The target was a bacterial DUF2148 domain-containing protein.

Target sequence: MAHIDEEQALNDAVLNVAKRMVAAAVTAPKAKGINNIHTVIITGSDIMPIAAKMEEMSQKYDVPTFNRDAQNIKQCDALVLLGTTIQSLNLKKCGMCGFANCAEKNKHTAIPCVFNTGDLGIALGSAVSIAMDNRIDNRIMYTVGQAVKELDILPQSVSIVYAIPLKASNKNIFFDRG

Starting minibinder sequence: SIDMLRKASMKTLLELRSKFDNGQPIAQETIDRGYALIEEGEKEAAKNSVIAALVAGLKEILALVEANS

Computed backbone of the complex, before any changes:
Amino acid sequence: MAHIDEEQALNDAVLNVAKRMVAAAVTAPKAKGINNIHTVIITGSDIMPIAAKMEEMSQKYDVPTFNRDAQNIKQCDALVLLGTTIQSLNLKKCGMCGFANCAEKNKHTAIPCVFNTGDLGIALGSAVSIAMDNRIDNRIMYTVGQAVKELDILPQSVSIVYAIPLKASNKNIFFDRG
Amino acid sequence: SIDMLRKASMKTLLELRSKFDNGQPIAQETIDRGYALIEEGEKEAAKNSVIAALVAGLKEILALVEANS
Repeated sequence: MAHIDEEQALNDAVLNVAKRMVAAAVTAPKAKGINNIHTVIITGSDIMPIAAKMEEMSQKYDVPTFNRDAQNIKQCDALVLLGTTIQSLNLKKCGMCGFANCAEKNKHTAIPCVFNTGDLGIALGSAVSIAMDNRIDNRIMYTVGQAVKELDILPQSVSIVYAIPLKASNKNIFFDRG
Repeated sequence: SIDMLRKASMKTLLELRSKFDNGQPIAQETIDRGYALIEEGEKEAAKNSVIAALVAGLKEILALVEANS
């Protein structure tokens, strides 16, 4: 391509950064090197069903944060989705989740192992660090993750989901209004 | 049901988008399903904003698929 205007350059940059964020999440340290992290990038008009679902959830549950976040993602160029399956590490000695041992915790399969949520947090932080290094505005949103789950965008086994919407513009839309 | 329509529409939208973006062949059955979902979804779109957004997305991706066929 011999000419790339500003709009195309910004869209390309956001998509390239989103892909690097996925690489950062995949390569982030994980307990025992076991990968329970799942990632997806959503772009363009495919964001709109997610925003619509969040508006519906805001009304249904009376949680205005879902609507605030829905309006933000309508302005974004990409969403980086990160989630984890729930899989206990089955360490010989642990109990960090509050159960006596993993055998007891494993009777409660919906309750997350702390290493699963910890690994997801590290992956999120690694991904956000890439966005920040590249001057791409972002915010970690659990609300988007909830809508993603209700829309079946990720496998049902991926039970904890966050999204990191991305925008490159003159003004940071995620924190501009408090 | 509305929930079944939403699930099928989301699944079909993601399949079409993924295959189109990756230059993969798209089965005629998937294209036909997309049009059927649009037809069903238009009956509900005025009262369901998620369905409306999915119908718009399906129309967009199917137009792209047809333009490149």

All structures and all effects of mutations described here were computed predictions, not measurements.

The first variant carried E44Y in helix 2 of the binder, where Glu44 had no stable contact with the target. The predicted binding outlook was positive, and this variant became the template, the design on which further mutations were made. Tyr44 also stayed clear of the target, so any benefit was presumably indirect. Elsewhere, binder Arg6 exchanged contacts with target Glu150 and Leu151 for a salt bridge to Glu56, while binder Lys7 and Met10 settled against target Asp152 and Pro49, respectively.

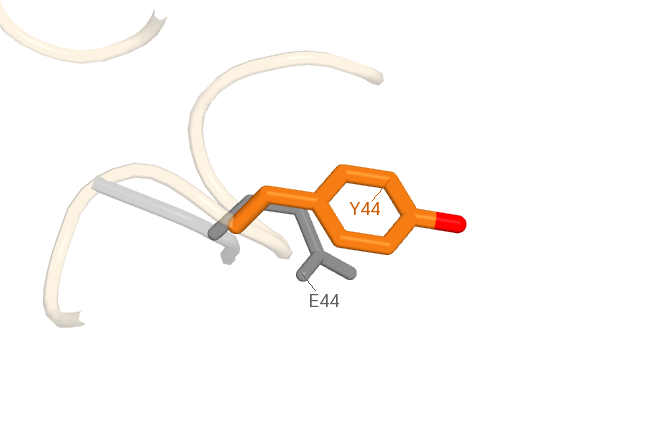
E44Y, with no target residue near enough to draw; close-ups show the old side chain in gray, the new in orange and target residues in blue. Throughout, dashed lines are the polar contacts of just the one model drawn; the discussion ignores those that don't recur across predictions.

E60Y replaced a helix 3 glutamate that hydrogen-bonded to target Ser45. This variant was predicted to engage the target far less strongly than the template did. It could not be placed reliably on the target, perhaps because a bulky ring was a poor substitute for a flexible carboxylate beside the serine.

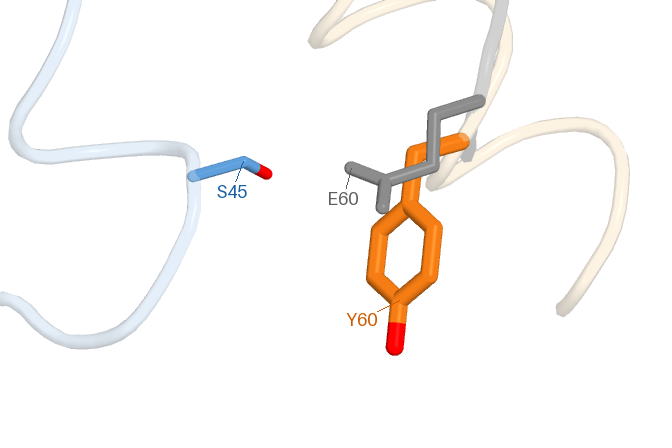
E60Y beside target Ser45.

K7R/V50Q altered binder Lys7, which formed a salt bridge from helix 1 to target Asp152, and Val50, which rested against target Ala52 and Lys53 from helix 3. When both were introduced, the modelled complex was much weaker. Its geometry was uncertain; a longer, polar glutamine may have suited the valine's close packing poorly, but the two effects could not be separated.

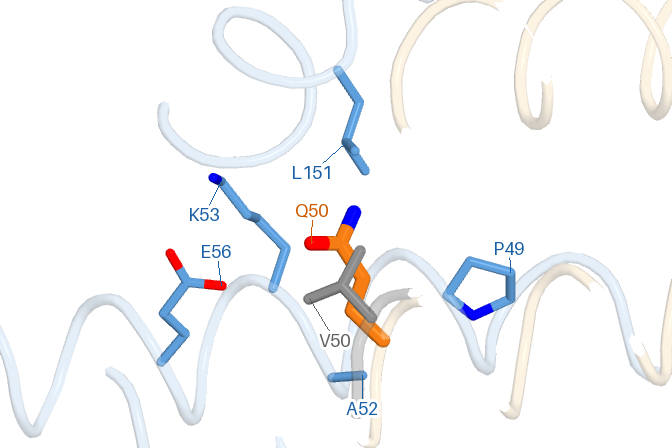
V50Q among target Pro49, Ala52, Lys53 and Glu56.

M10F/L14S changed two hydrophobic residues of helix 1: Met10 lay against target Pro49, Leu151 and Ile153, and Leu14 against target Ile42, Asp46 and Ile153. After these mutations, the binder was expected to bind far more loosely. Phe10 still found nonpolar partners in target Pro49, Ile50 and Ile153, whereas Ser14 only grazed target Asp46. Lost hydrophobic packing at position 14 was a plausible cause, although it was not tested alone.

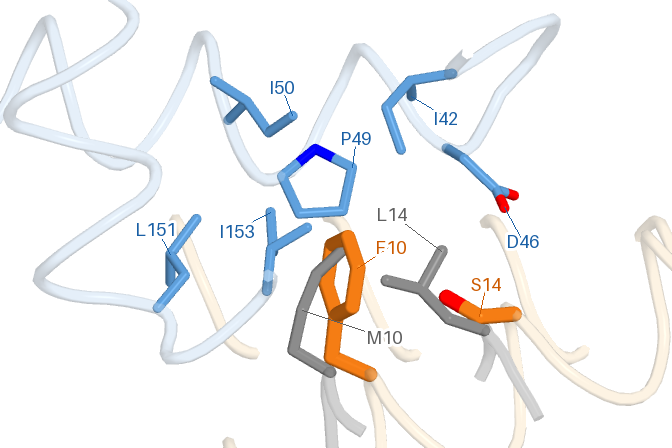
M10F/L14S with target Ile42, Asp46, Pro49, Ile50, Leu151 and Ile153.

R6Y/M10K replaced binder Arg6, which paired with target Glu56 but lay near the like-charged Lys53, together with Met10 on the target's hydrophobic patch. The computed outlook was strongly negative. No dependable binding mode emerged, possibly reflecting the cost of burying a charged lysine among nonpolar side chains.

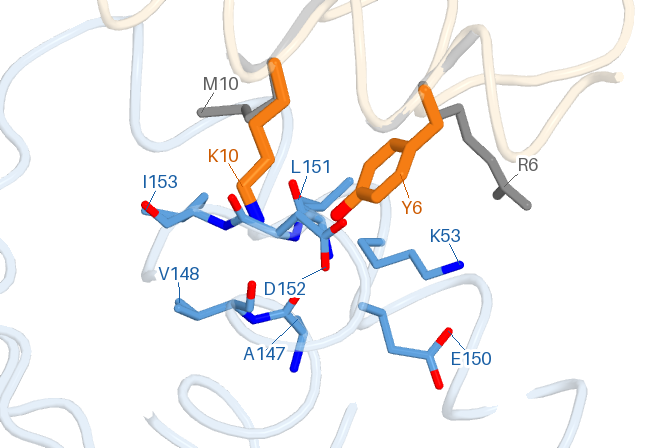
R6Y/M10K laid onto the template's pose, near target Lys53, Glu150, Leu151 and Ile153.

E39K reversed a charge on binder helix 2, at a glutamate with no persistent target contact. The variant was predicted to engage the target about as strongly as the template, which was retained. Lys39 likewise found no partner, suggesting that charge mattered little here.

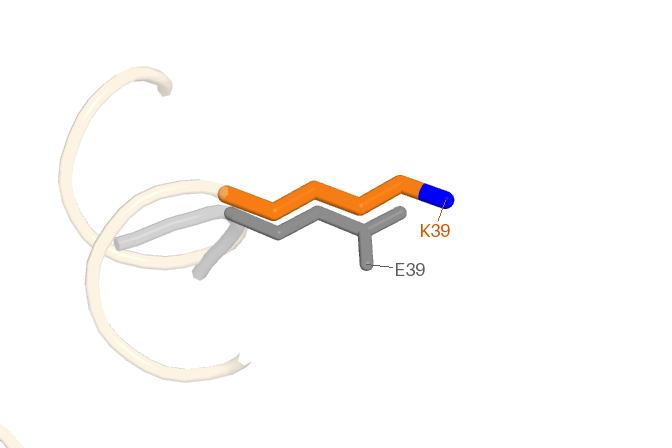
E39K, with no target residue close enough to be shown.

R6Q/M10Y again replaced the binder's arginine beside target Lys53 and Glu56 and its methionine on the hydrophobic patch. With this pair, the modelled complex was tighter, and the variant became the template. Gln6 hydrogen-bonded to target Lys53, while Tyr10 covered target Pro49, Ile50, Leu151 and Ile153 and hydrogen-bonded to the Asp46 backbone. Binder Asp3 also gained a salt bridge to target Lys53, and binder Asn48 a hydrogen bond to target Glu56. Relief of charge repulsion, broader packing or both could have contributed.

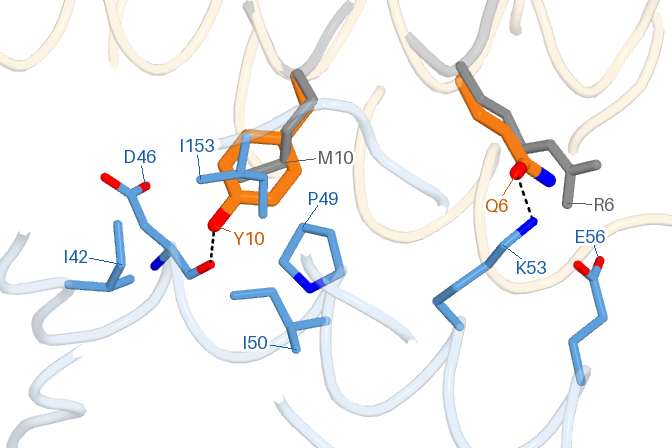
R6Q/M10Y with target Asp46, Pro49, Ile50, Lys53, Glu56 and Ile153.

Y10K/R17Y removed that tyrosine along with Arg17, the helix 1 residue that formed a salt bridge to target Asp46. Afterwards, the binder was expected to bind much more loosely. No reliable arrangement was found, consistent with placing a charge on a nonpolar surface while also deleting an ion pair.

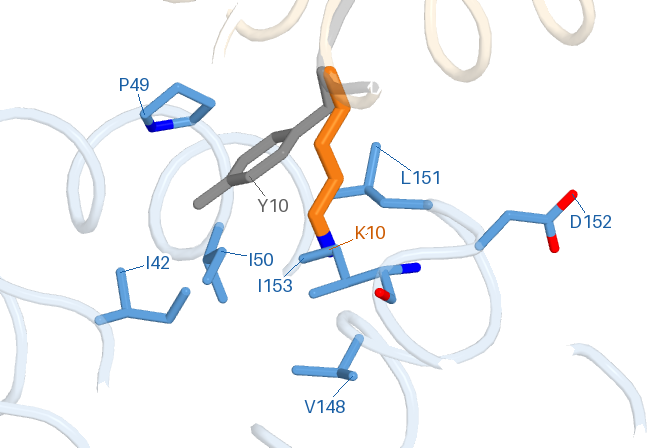
Y10K laid onto the template's pose, near target Ile42, Pro49, Ile50, Leu151 and Ile153.

Q6F exchanged the binder glutamine that hydrogen-bonded to target Lys53 for an aromatic residue. Its predicted outlook was markedly negative. Phe6 leaned against that lysine, and the links from binder Asp3 to target Lys53 and from binder Asn48 to target Glu56 disappeared. A rigid, nonpolar ring probably disturbed this charged part of the interface.

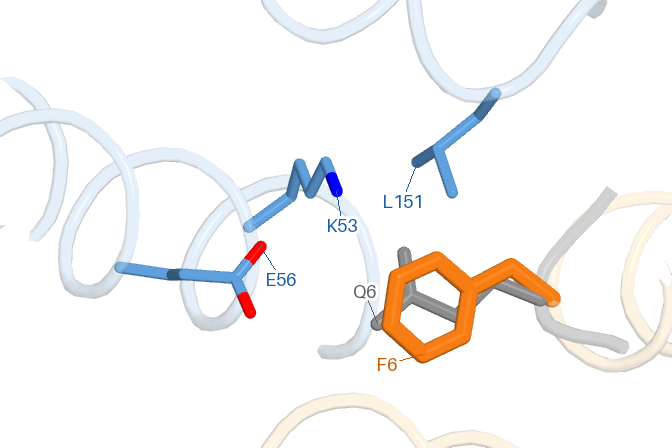
Q6F beside target Lys53, Glu56 and Leu151.

R17D/E60D placed aspartates at binder Arg17, the partner of target Asp46, and binder Glu60, the partner of target Ser45. This variant was predicted to engage the target less strongly than the template did. Asp17 confronted target Asp46 with a like charge, and Asp60 made no lasting contact. Both repulsion and the shorter reach of aspartate offered reasonable explanations.

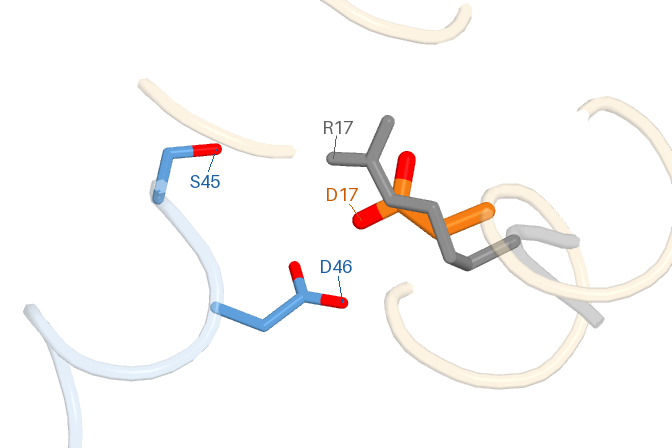
R17D beside target Ser45 and Asp46.

K7R/L54Y altered binder Lys7, which touched target Leu151 and paired with Asp152, and Leu54, which met target Pro49 from helix 3. When these were introduced, the computed complex was far weaker. Arg7 kept the salt bridge but not the packing, and Tyr54 contacted target Pro49 and Leu151. Binder Tyr10 lost its hold on target Pro49 and the Asp46 backbone, so the new ring may have crowded it, though Arg7 could also have been responsible.

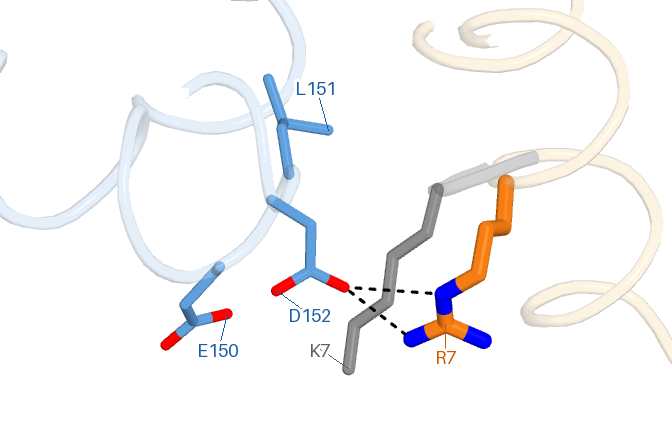
K7R near target Glu150, Leu151 and Asp152.

N48L/L54I changed the binder's loop residue Asn48, hydrogen-bonded to target Glu56, and its Leu54, in contact with target Pro49. After this pair, much looser binding was predicted. Leu48 had no stable partner, Ile54 still met the proline, and the salt bridges of binder Asp3 and Lys7 were lost. A nonpolar loop residue or a β-branched side chain in the helix may have shifted how the binder sat.

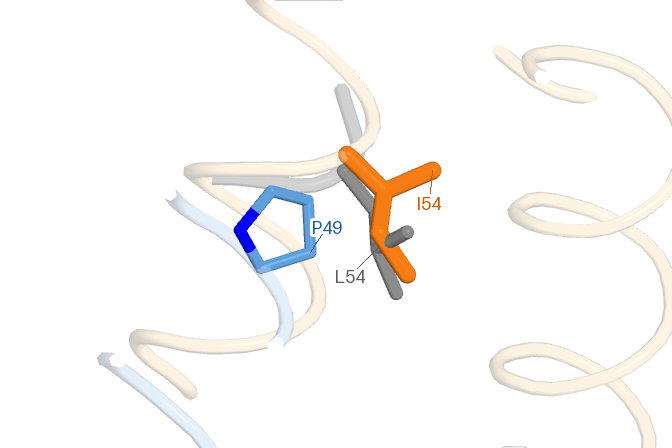
L54I against target Pro49.

E60S shortened binder Glu60, which hydrogen-bonded to target Ser45 but lay near the like-charged Asp46. The predicted outlook was strongly negative. The complex had no well-defined geometry, suggesting that the glutamate's reach to the serine was worth more than any repulsion it incurred.

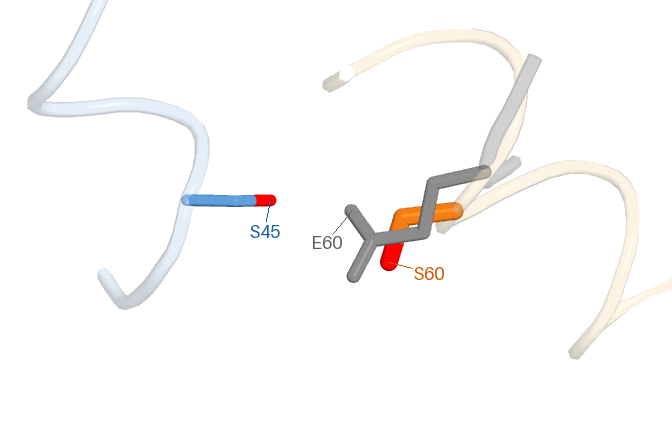
E60S near target Ser45.

Y10M/N48D restored methionine where binder Tyr10 covered the hydrophobic patch, and put an acid where binder Asn48 bonded to target Glu56. This variant was predicted to engage the target more strongly than the template, and replaced it. Met10 lay against target Pro49, Leu151 and Ile153, binder Leu14 regained target Ile153, and binder Gln6 added a hydrogen bond to target Glu56. The flexible methionine may have left Leu14 more room. Asp48, however, sat near the like charge of target Glu56, so the contacts explained the gain only partly.

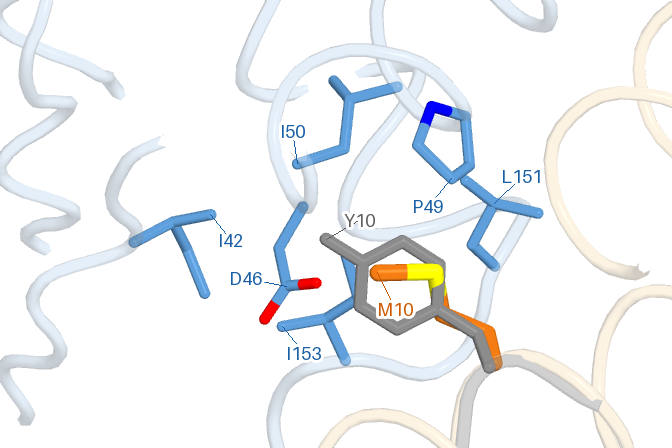
Y10M among target Ile42, Asp46, Pro49, Ile50, Leu151 and Ile153.

Q6A removed the binder side chain that hydrogen-bonded to target Lys53 and Glu56. When it was introduced, the modelled complex was about as tight as before, and the template was kept. Ala6 merely brushed target Leu151. The hydrogen bonds thus appeared dispensable, implying that phenylalanine had suffered here mainly from its bulk.

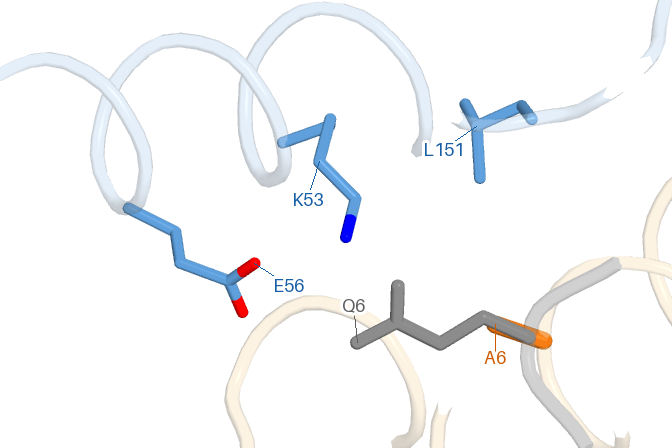
Q6A near target Lys53, Glu56 and Leu151.

R17P/L54M replaced binder Arg17, bonded to target Ser45 and Asp46, and binder Leu54, resting on target Pro49. After these mutations, the binder was expected to bind far more loosely. Met54 preserved its contact, but Pro17 scarcely reached target Asp46, and binder Leu14 lost target Ile42. Loss of the salt bridge and distortion of helix 1 by proline were likely factors, although neither was isolated.

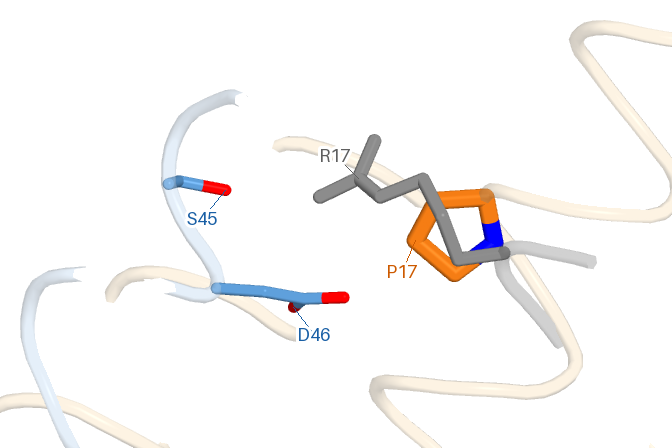
R17P beside target Ser45 and Asp46.

P25S/D48S changed two binder loop residues: Pro25, which had no regular target contact, and Asp48, near target Glu56. The computed outlook was neutral, and the template stood. Neither serine engaged the target, and removal of the like charge brought no evident benefit.

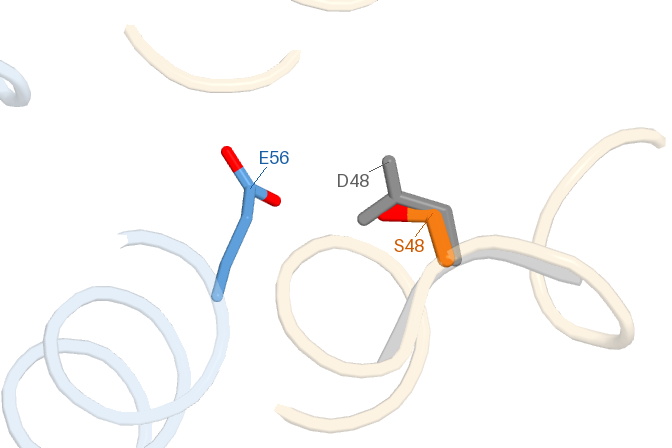
D48S near target Glu56.

The best design overall carried R6Q/E44Y/N48D relative to the start, with position 10 returned to methionine. It was predicted to bind far better than the starting design, through a confidently modelled interface.

Final sequence: SIDMLQKASMKTLLELRSKFDNGQPIAQETIDRGYALIEEGEKYAAKDSVIAALVAGLKEILALVEANS

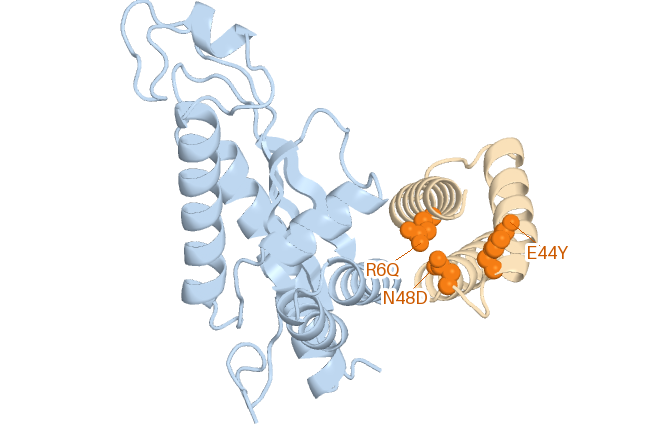
The final complex, with the target in pale blue, the binder in pale orange and side chains that differ from the start as orange spheres.

Taken together, the predictions favored a binder whose helices 1 and 3 covered the target's hydrophobic patch at Ile42, Pro49, Leu151 and Ile153. Methionine or tyrosine at binder position 10 and leucines at 14 and 54 served this role, flanked by the compact Val50 and Ala53. Around this core, the favored designs paired binder Arg17 with target Asp46, binder Lys7 with target Asp152, and binder Glu60 with target Ser45. Of these positions, only 60 was tested by single mutations, which pointed to a need for glutamate's reach and hydrogen bonding.

The predictions also favored glutamine or alanine at binder position 6, a small polar residue at 48, and tyrosine at 44, outside the interface. They disfavored an aromatic ring at 6 and a shorter or aromatic residue at 60. On the less certain evidence of paired mutations, they also argued against lysine at 10, polar residues at 14 or 50, and replacement of Lys7, Arg17 or Leu54.